# A nanobody against an Aequorivita T9SS type A sorting domain

The nanobody covers a face built from β-strands and their adjoining loops, where aromatic and valine side chains lie among several lysines. This surface belongs to a T9SS type A sorting domain-containing protein from a species of Aequorivita, and the sequence shown may be just one domain of it. All structures and outcomes here are computational predictions, with no experimental check.

Target sequence: DCSLGTNDINEKLFSIYPNPVNEVLVLNGTKNIGKLKTQIYSTEGKILNTQHIDFNNQTSIDVSNLSSGIYFLKIGDESGRVEVKKFVKQ

Starting nanobody: QVQLVESGGGLVQSGDSLRLSCTASGRTGMLILMGWYRQAPGKRRELVADISNDGSTDYADSVKGRFTISRDNTKDTVYLQMNSLKPEDTAVYYCNAVNIMKEKQYWGKGTQVTVSS

This is the structural model for those sequences.
């Protein structure tokens, strides 16, 4: 953390595993309870999946229908915070 | 290494329109997402809208139908057309860009939008 006035922007509230992933991506967050919106993007920027989740520190996201490759998971909460994570689908 | 410069903010009346723009410069690489967040006094910064490099959009519920995001990939520029502005839209609007391959987010310094009743 070395940002000038941007500490909240770089906060990492979530983790994902496994990465690489075969079928099920686990989203874990230790302090997040509430509604989340998740979106999976391709490397071309296309939205492939959108889910609304009542989150209580852990959820599973089914990625079995994705072809092998690199994807991005965008995670938004009710307060307007957003994180973006890269994952590799096997 | 990436700078985001916003423009287009100002003071307007309820019902007016504004258009914000934000240009990314420097070693931008592939910016998978560009977008706008806003922060009103005493509130957390919230997503207003973002747009991916293929044109897929996401909007906050409070702005749907009133705001339109668009993007010019040849200029690394994102726009926010804000119509039917309300006093509750008053905030500092920040440009955001994401380069996921480098796992970095970039933020502008913000531009003030004030909507009087």
């Amino acid at each position: 953390d070395c940002s000038l006035g941007t500490n909240d922007i770089n906060e990492k509230l979530f983790s994902i595993y496994p990465n690489p992933v075969n079928e099920v991506l686990v989203l874990n967050g230790t302090k997040n309870i509430g509604k989340l919106k998740t979106q999976i993007y391709s490397t071309e920027g296309k939205i492939l999946n959108t889910q609304h989740i009542d989150f209580n520190n852990q959820t599973s996201i089914d990625v079995s229908n994705l072809s092998s490759g690199i994807y991005f998971l965008k995670i938004g909460d009710e307060s307007g915070r957003v994180e973006v994570k890269k994952f590799v689908k096997q | 290494q990436v700078q985001l410069v916003e423009s287009g903010g100002g003071l307007v009346q309820s019902g007016d329109s504004l258009r914000l723009s934000c240009t990314a410069s420097g070693r931008t690489g592939m910016l998978i997402l560009m977008g706008w967040y806003r922060q009103a006094p005493g509130k957390r910064r919230e997503l207003v809208a973002d747009i991916s490099n293929d044109g897929s959009t996401d909007y906050a519920d409070s702005v749907k139908g009133r705001f339109t995001i668009s993007r010019d990939n040849t200029k690394d520029t994102v726009y926010l057309q804000m119509n039917s502005l309300k006093p509750e839209d008053t905030a500092v609007y920040y440009c955001n860009a994401v380069n996921i391959m480098k796992e970095k987010q970039y933020w502008g310094k913000g531009t003030q939008v004030t909507v009087s009743s």

Residues are numbered sequentially along each chain, without an antibody numbering scheme. Each mutant is made from the current lead, the best design so far, and compared with it. Edits are always in the binder.

## D54→A + S56→E + M101→E + Q105→N

In CDR2, D54 rests against target G45 and K46, and S56 against target I47. In CDR3, M101 only brushes target I70, F72 and K86, while Q105 grazes target I9 and V82.

The mutant scores above the starting design and becomes the current lead. A54 stays against G45, E56 lies along K46 and I47, and E101 finds no lasting partner. N105 hydrogen-bonds to the V82 backbone, and the binder's E103 gains backbone-mediated hydrogen bonds with target K12 and K86. These bonds may help, but no single edit can be credited.

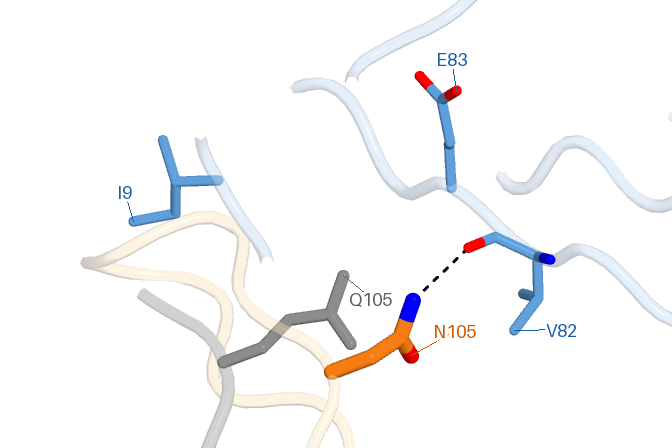
Q105→N near target I9, V82 and E83, with the old side chain gray, the new one orange and target residues blue. Here and below, any dashes link polar atoms that lie close in one sampled model; the discussion ignores those that don't recur across predictions.

## D50→N + S52→D + E56→A + N96→S

Three of these positions are in CDR2. D50 forms a salt bridge with target K74, S52 touches target Y41 and G45 and hydrogen-bonds to the G45 backbone, and E56 lies along target K46 and I47. N96 in CDR3 hardly reaches target V82.

Computed binding goes down sharply, and the edits are dropped. The mutant cannot be placed reliably on the target, so its contacts are unknown. Removing the charge opposite K74 and replacing a hydrogen-bonding hydroxyl are both plausible causes, though neither is isolated.

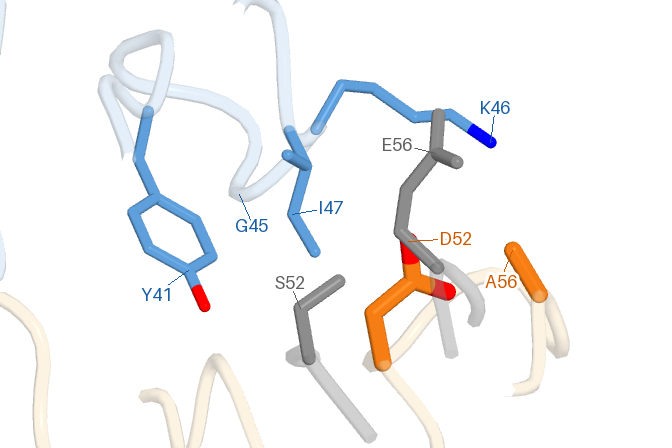
S52→D and E56→A with target Y41, G45, K46 and I47.

## L33→I

L33 in CDR1 sits against target Y41 and K74.

The mutant scores about level with the current lead, which stays. I33 keeps both partners, suggesting that either branched shape fits here. Other contacts shift: binder I32 leaves target F72 and binder D58 loses its salt bridge with K74, while binder E103 settles against target V84 and K86.

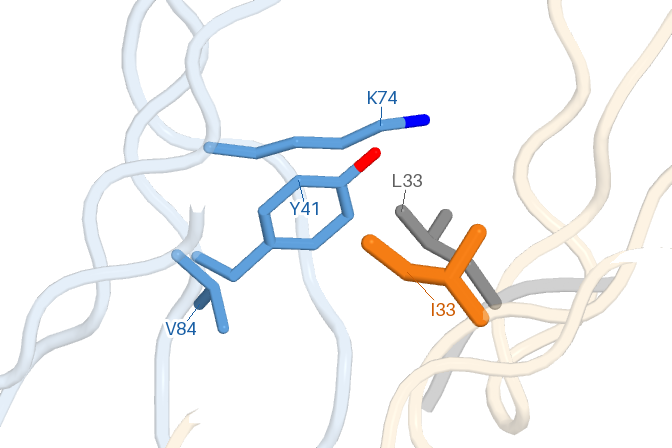
L33→I beside target Y41, K74 and V84.

## I100→L

I100 in CDR3 contacts target F72 and V84, both hydrophobic.

The edit is predicted to be harmless but brings no gain, and it is not kept. L100 touches only F72, and binder Y37 and W107 lose contact with target V82. Binder E103 now leans on target K86, which may offset those losses.

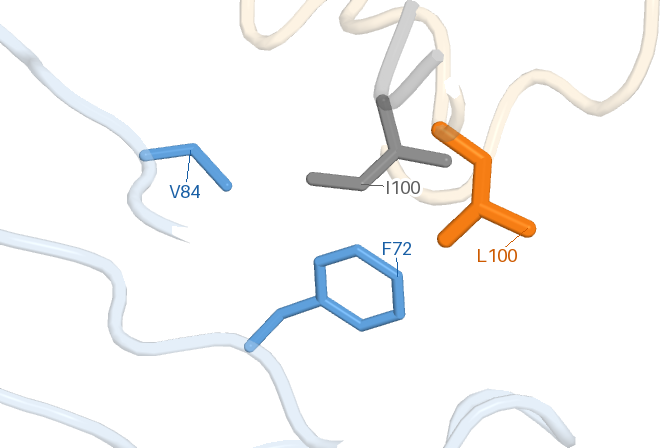
I100→L next to target F72 and V84.

## D58→S

D58 in CDR2 forms salt bridges with target K37 and K74.

This mutant is predicted to bind more weakly and is set aside. S58 hydrogen-bonds to target Q39, and binder Y37 comes away from target V82. A neutral hydroxyl is probably a poor substitute for a carboxylate among these lysines.

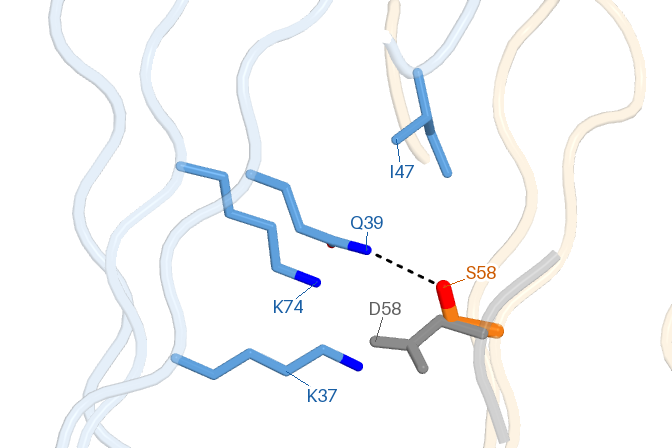
D58→S with target K37, Q39, I47 and K74.

## E56→N

E56 in CDR2 runs along the target loop at K46 and I47.

The edit is predicted to diminish binding, so glutamate stays. N56 still touches I47 and hydrogen-bonds to its backbone, but no longer reaches K46. The binder's Y37 contact with target V82 and its E103 bond to target K12 also disappear. Glutamate's length and negative charge may suit the nearby lysine, even without a salt bridge.

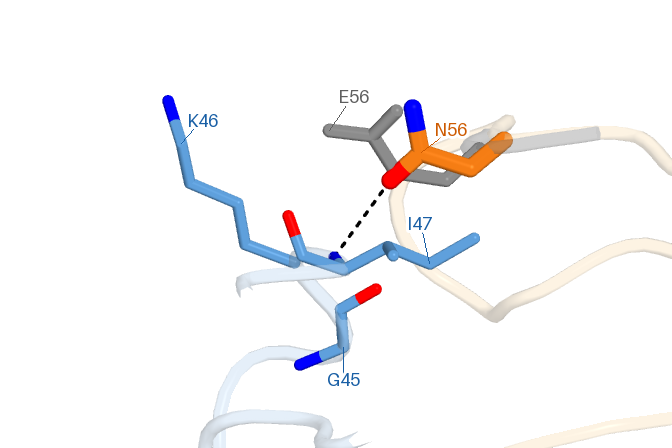
E56→N alongside target G45, K46 and I47.

## V98→I

V98 in CDR3 touches target V84.

Computed binding goes up, and I98 joins the current lead. The longer side chain reaches target V82 as well as V84, although binder E103 loses its bond to target K12. The extra carbon probably fills the space over this nonpolar patch more completely.

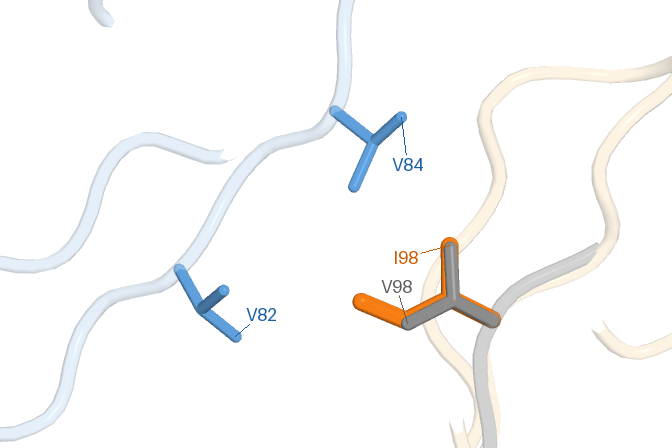
V98→I facing target V82 and V84.

## L33→M

L33 in CDR1 still contacts target Y41 and K74.

Methionine is predicted to be harmful and is not carried forward. M33 keeps Y41 but loses K74, and binder I98 slips off target V82. A flexible, unbranched chain may fit this spot less snugly than leucine or isoleucine.

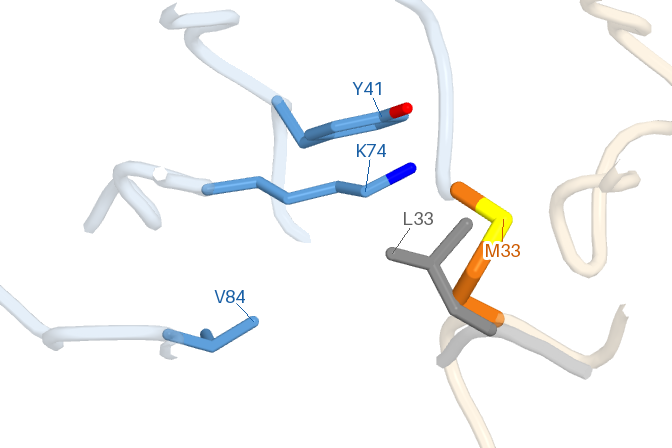
L33→M near target Y41, K74 and V84.

## I100→L

With isoleucine now at position 98, the only steady partner of I100 in CDR3 is target F72.

Computed binding is essentially unchanged, and the current lead stands. L100 also touches F72, and binder I32 picks up target G45. The two isomers appear to do the same job in this setting.

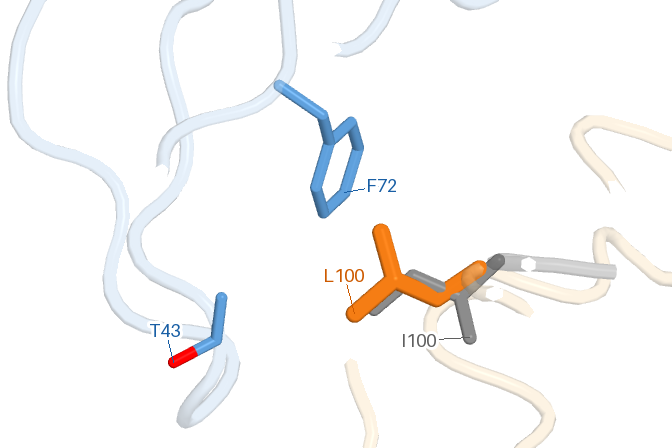
I100→L with target T43 and F72.

## D50→I

D50 in CDR2 pairs its negative charge with target K74.

The mutant scores below the current lead and is discarded. I50 lies against K74 but cannot form a salt bridge, and binder I98 loses target V82. New hydrogen bonds, from binder E56 to the target I47 backbone and from binder D58 to target Q39, do not compensate. The lysine seems to need a charged partner here more than a nonpolar neighbor.

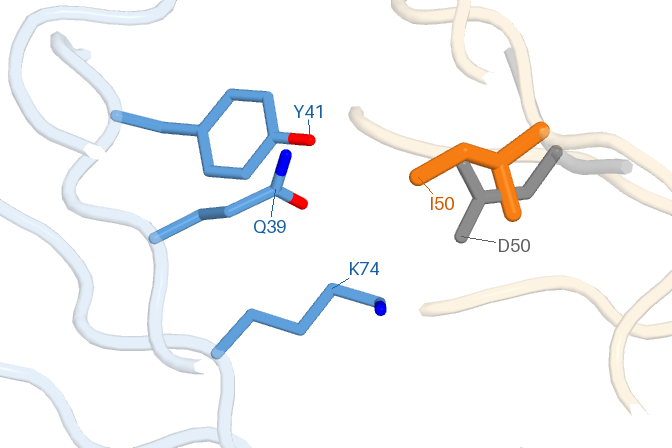
D50→I among target Q39, Y41 and K74.

## I32→L + N96→Y + N105→R

I32 in CDR1 rests on target F72. In CDR3, N96 just skims target V82, and N105 hydrogen-bonds to that residue's backbone.

Together the edits leave predicted binding about where it was, and none is kept. L32 touches target Y41 as well as F72, Y96 has no consistent partner, and R105 preserves the bond to V82. In the framework, binder Y37 gains a hydrogen bond to the V82 backbone, while binder R45 loses its backbone pairing with target G80. Gains and losses may simply cancel.

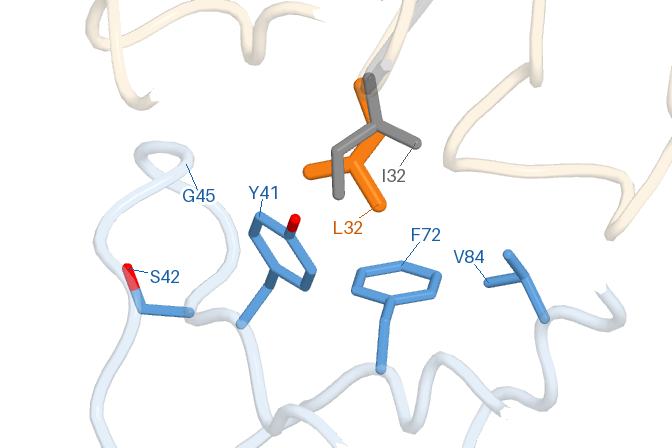
I32→L with target Y41, S42, G45, F72 and V84.

## I98→G

I98 in CDR3 spans target V82 and V84.

The mutant is predicted to bind far more weakly, so isoleucine remains. G98 makes no sustained contact, and binder R45 loses a hydrogen bond to the target G80 backbone. Binder N105 gains a contact with V82. Deleting the side chain likely leaves a gap over the valines, and glycine may also loosen CDR3.

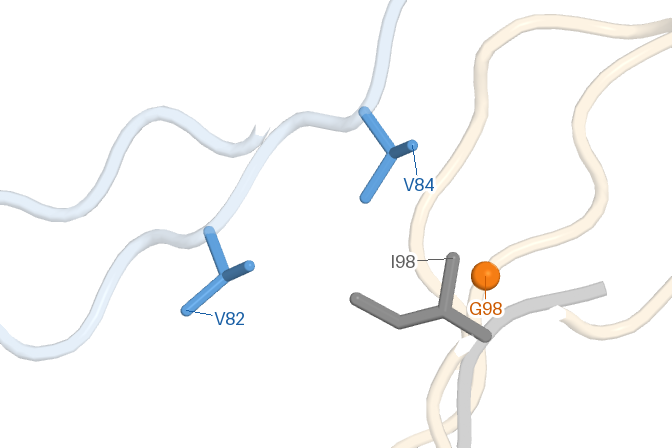
I98→G opposite target V82 and V84.

## G29→S + I32→N + L33→I

All three positions are in CDR1. G29 has no regular contact with the target, I32 touches target F72, and L33 touches target Y41 and K74.

The combination is predicted to boost binding and becomes the current lead. Neither S29 nor N32 holds a contact, and I33 keeps only Y41. Binder I100 and E103 gain target V84, while binder I98 loses target V82 and binder S52 loses Y41.

These contacts do not clearly explain the gain. L33→I alone was neutral in an earlier lead, so the other edits or the combination may matter, perhaps through loop shape.

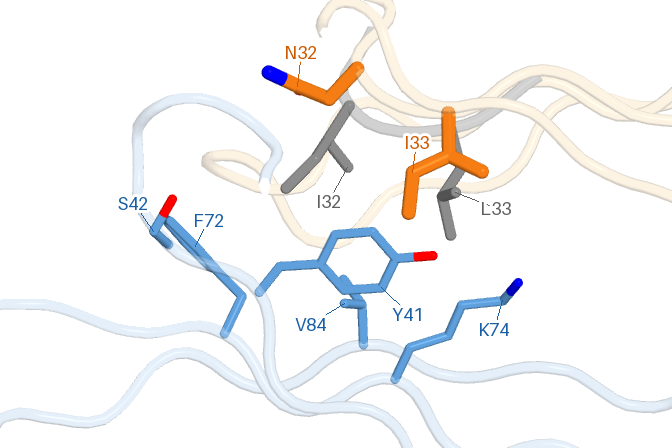
L33→I and I32→N with target Y41, S42, F72, K74 and V84.

## D50→T + A54→P + I98→H + E101→R

In CDR2, D50 forms its salt bridge with target K74, and A54 touches target G45. In CDR3, I98 sits on target V84, and E101 by now forms a salt bridge with target K86.

This mutant scores far below the current lead and is abandoned. No trustworthy binding arrangement emerges. The edits remove acidic partners of K74 and K86, put a positive charge near K86, make position 98 more polar and constrain the CDR2 backbone. Any of these could contribute.

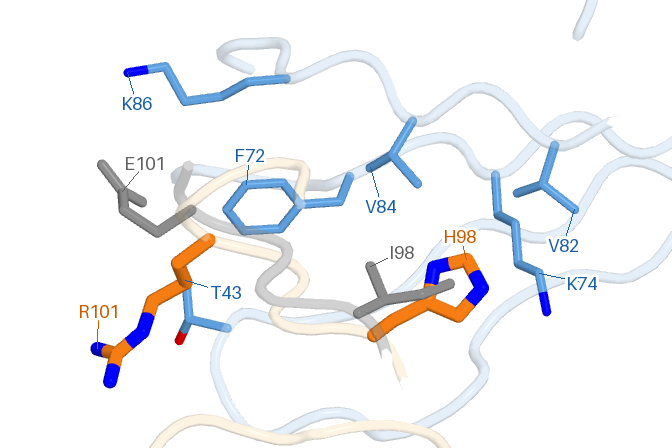
I98→H and E101→R with target T43, F72, K74, V82, V84 and K86.

## I98→G

In the current lead, with its edited CDR1, I98 in CDR3 contacts target V84 alone.

Predicted binding again falls steeply, and the edit is rejected. G98 has no stable partner. A new salt bridge from binder R44 to target E78 and a contact from binder I33 to target K74 do not rescue it. Hydrophobic bulk at position 98 thus seems important even when it does not reach target V82.

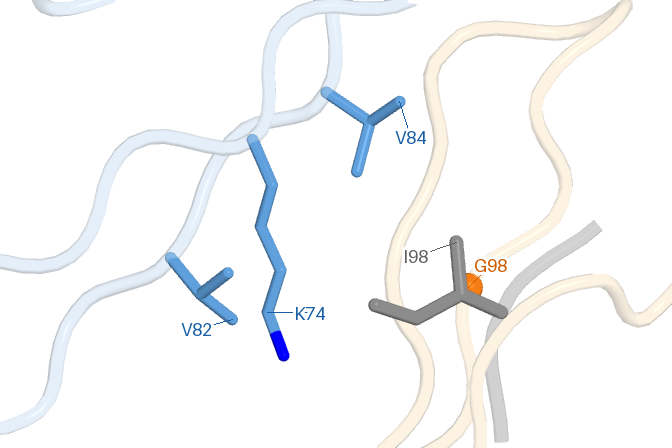
I98→G near target K74, V82 and V84.

## I100→L

I100 in CDR3 now touches both target F72 and V84, with N32 and I33 in place in CDR1.

Here leucine is predicted to be helpful, and the mutant becomes the current lead. L100 keeps both partners and adds target Y41. Binder R44 gains a salt bridge with target E78 and binder E101 lies against target K86, while binder W107 leaves target I9. The same edit was neutral in earlier leads, so the altered CDR1 may be what lets leucine reach Y41.

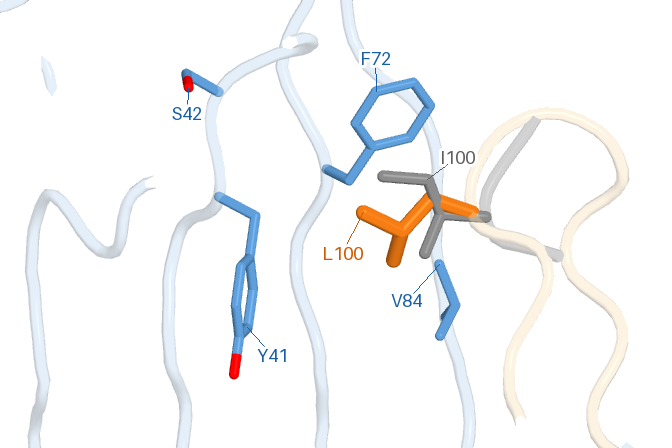
I100→L with target Y41, S42, F72 and V84.

## The final design and what the target favors

This last mutant is the best overall. It carries G29→S + I32→N + L33→I + D54→A + S56→E + V98→I + I100→L + M101→E + Q105→N, scores far above the starting design and has a confidently predicted interface.

Final nanobody: QVQLVESGGGLVQSGDSLRLSCTASGRTSMLNIMGWYRQAPGKRRELVADISNAGETDYADSVKGRFTISRDNTKDTVYLQMNSLKPEDTAVYYCNAINLEKEKNYWGKGTQVTVSS

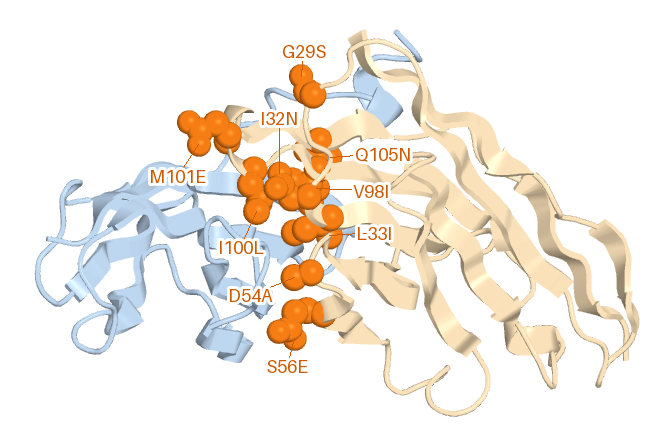
The final complex, with the target pale blue, the binder pale orange and side chains that differ from the start as orange spheres.

The predictions favor branched hydrophobic side chains over the target's Y41, F72 and V84. Isoleucine is the best residue tried at binder position 98. Position 33 takes leucine or isoleucine, and leucine gains an edge at position 100 only in the design with the edited CDR1.

Around this patch, they favor acids facing the target's lysines: binder D50 at K74, D58 at K37 and E56 beside K46. Binder E101 and E103 meet target K86, though their separate value is untested. The modelled interface also uses hydrogen bonds from binder R45, S52 and N105 to the backbone of target G80, G45 and V82, respectively.

The changes to avoid, according to the predictions, are stripping the side chain from position 98, placing methionine at 33 and removing the negative charge at 50, 56 or 58, even when a new hydrogen bond appears in exchange.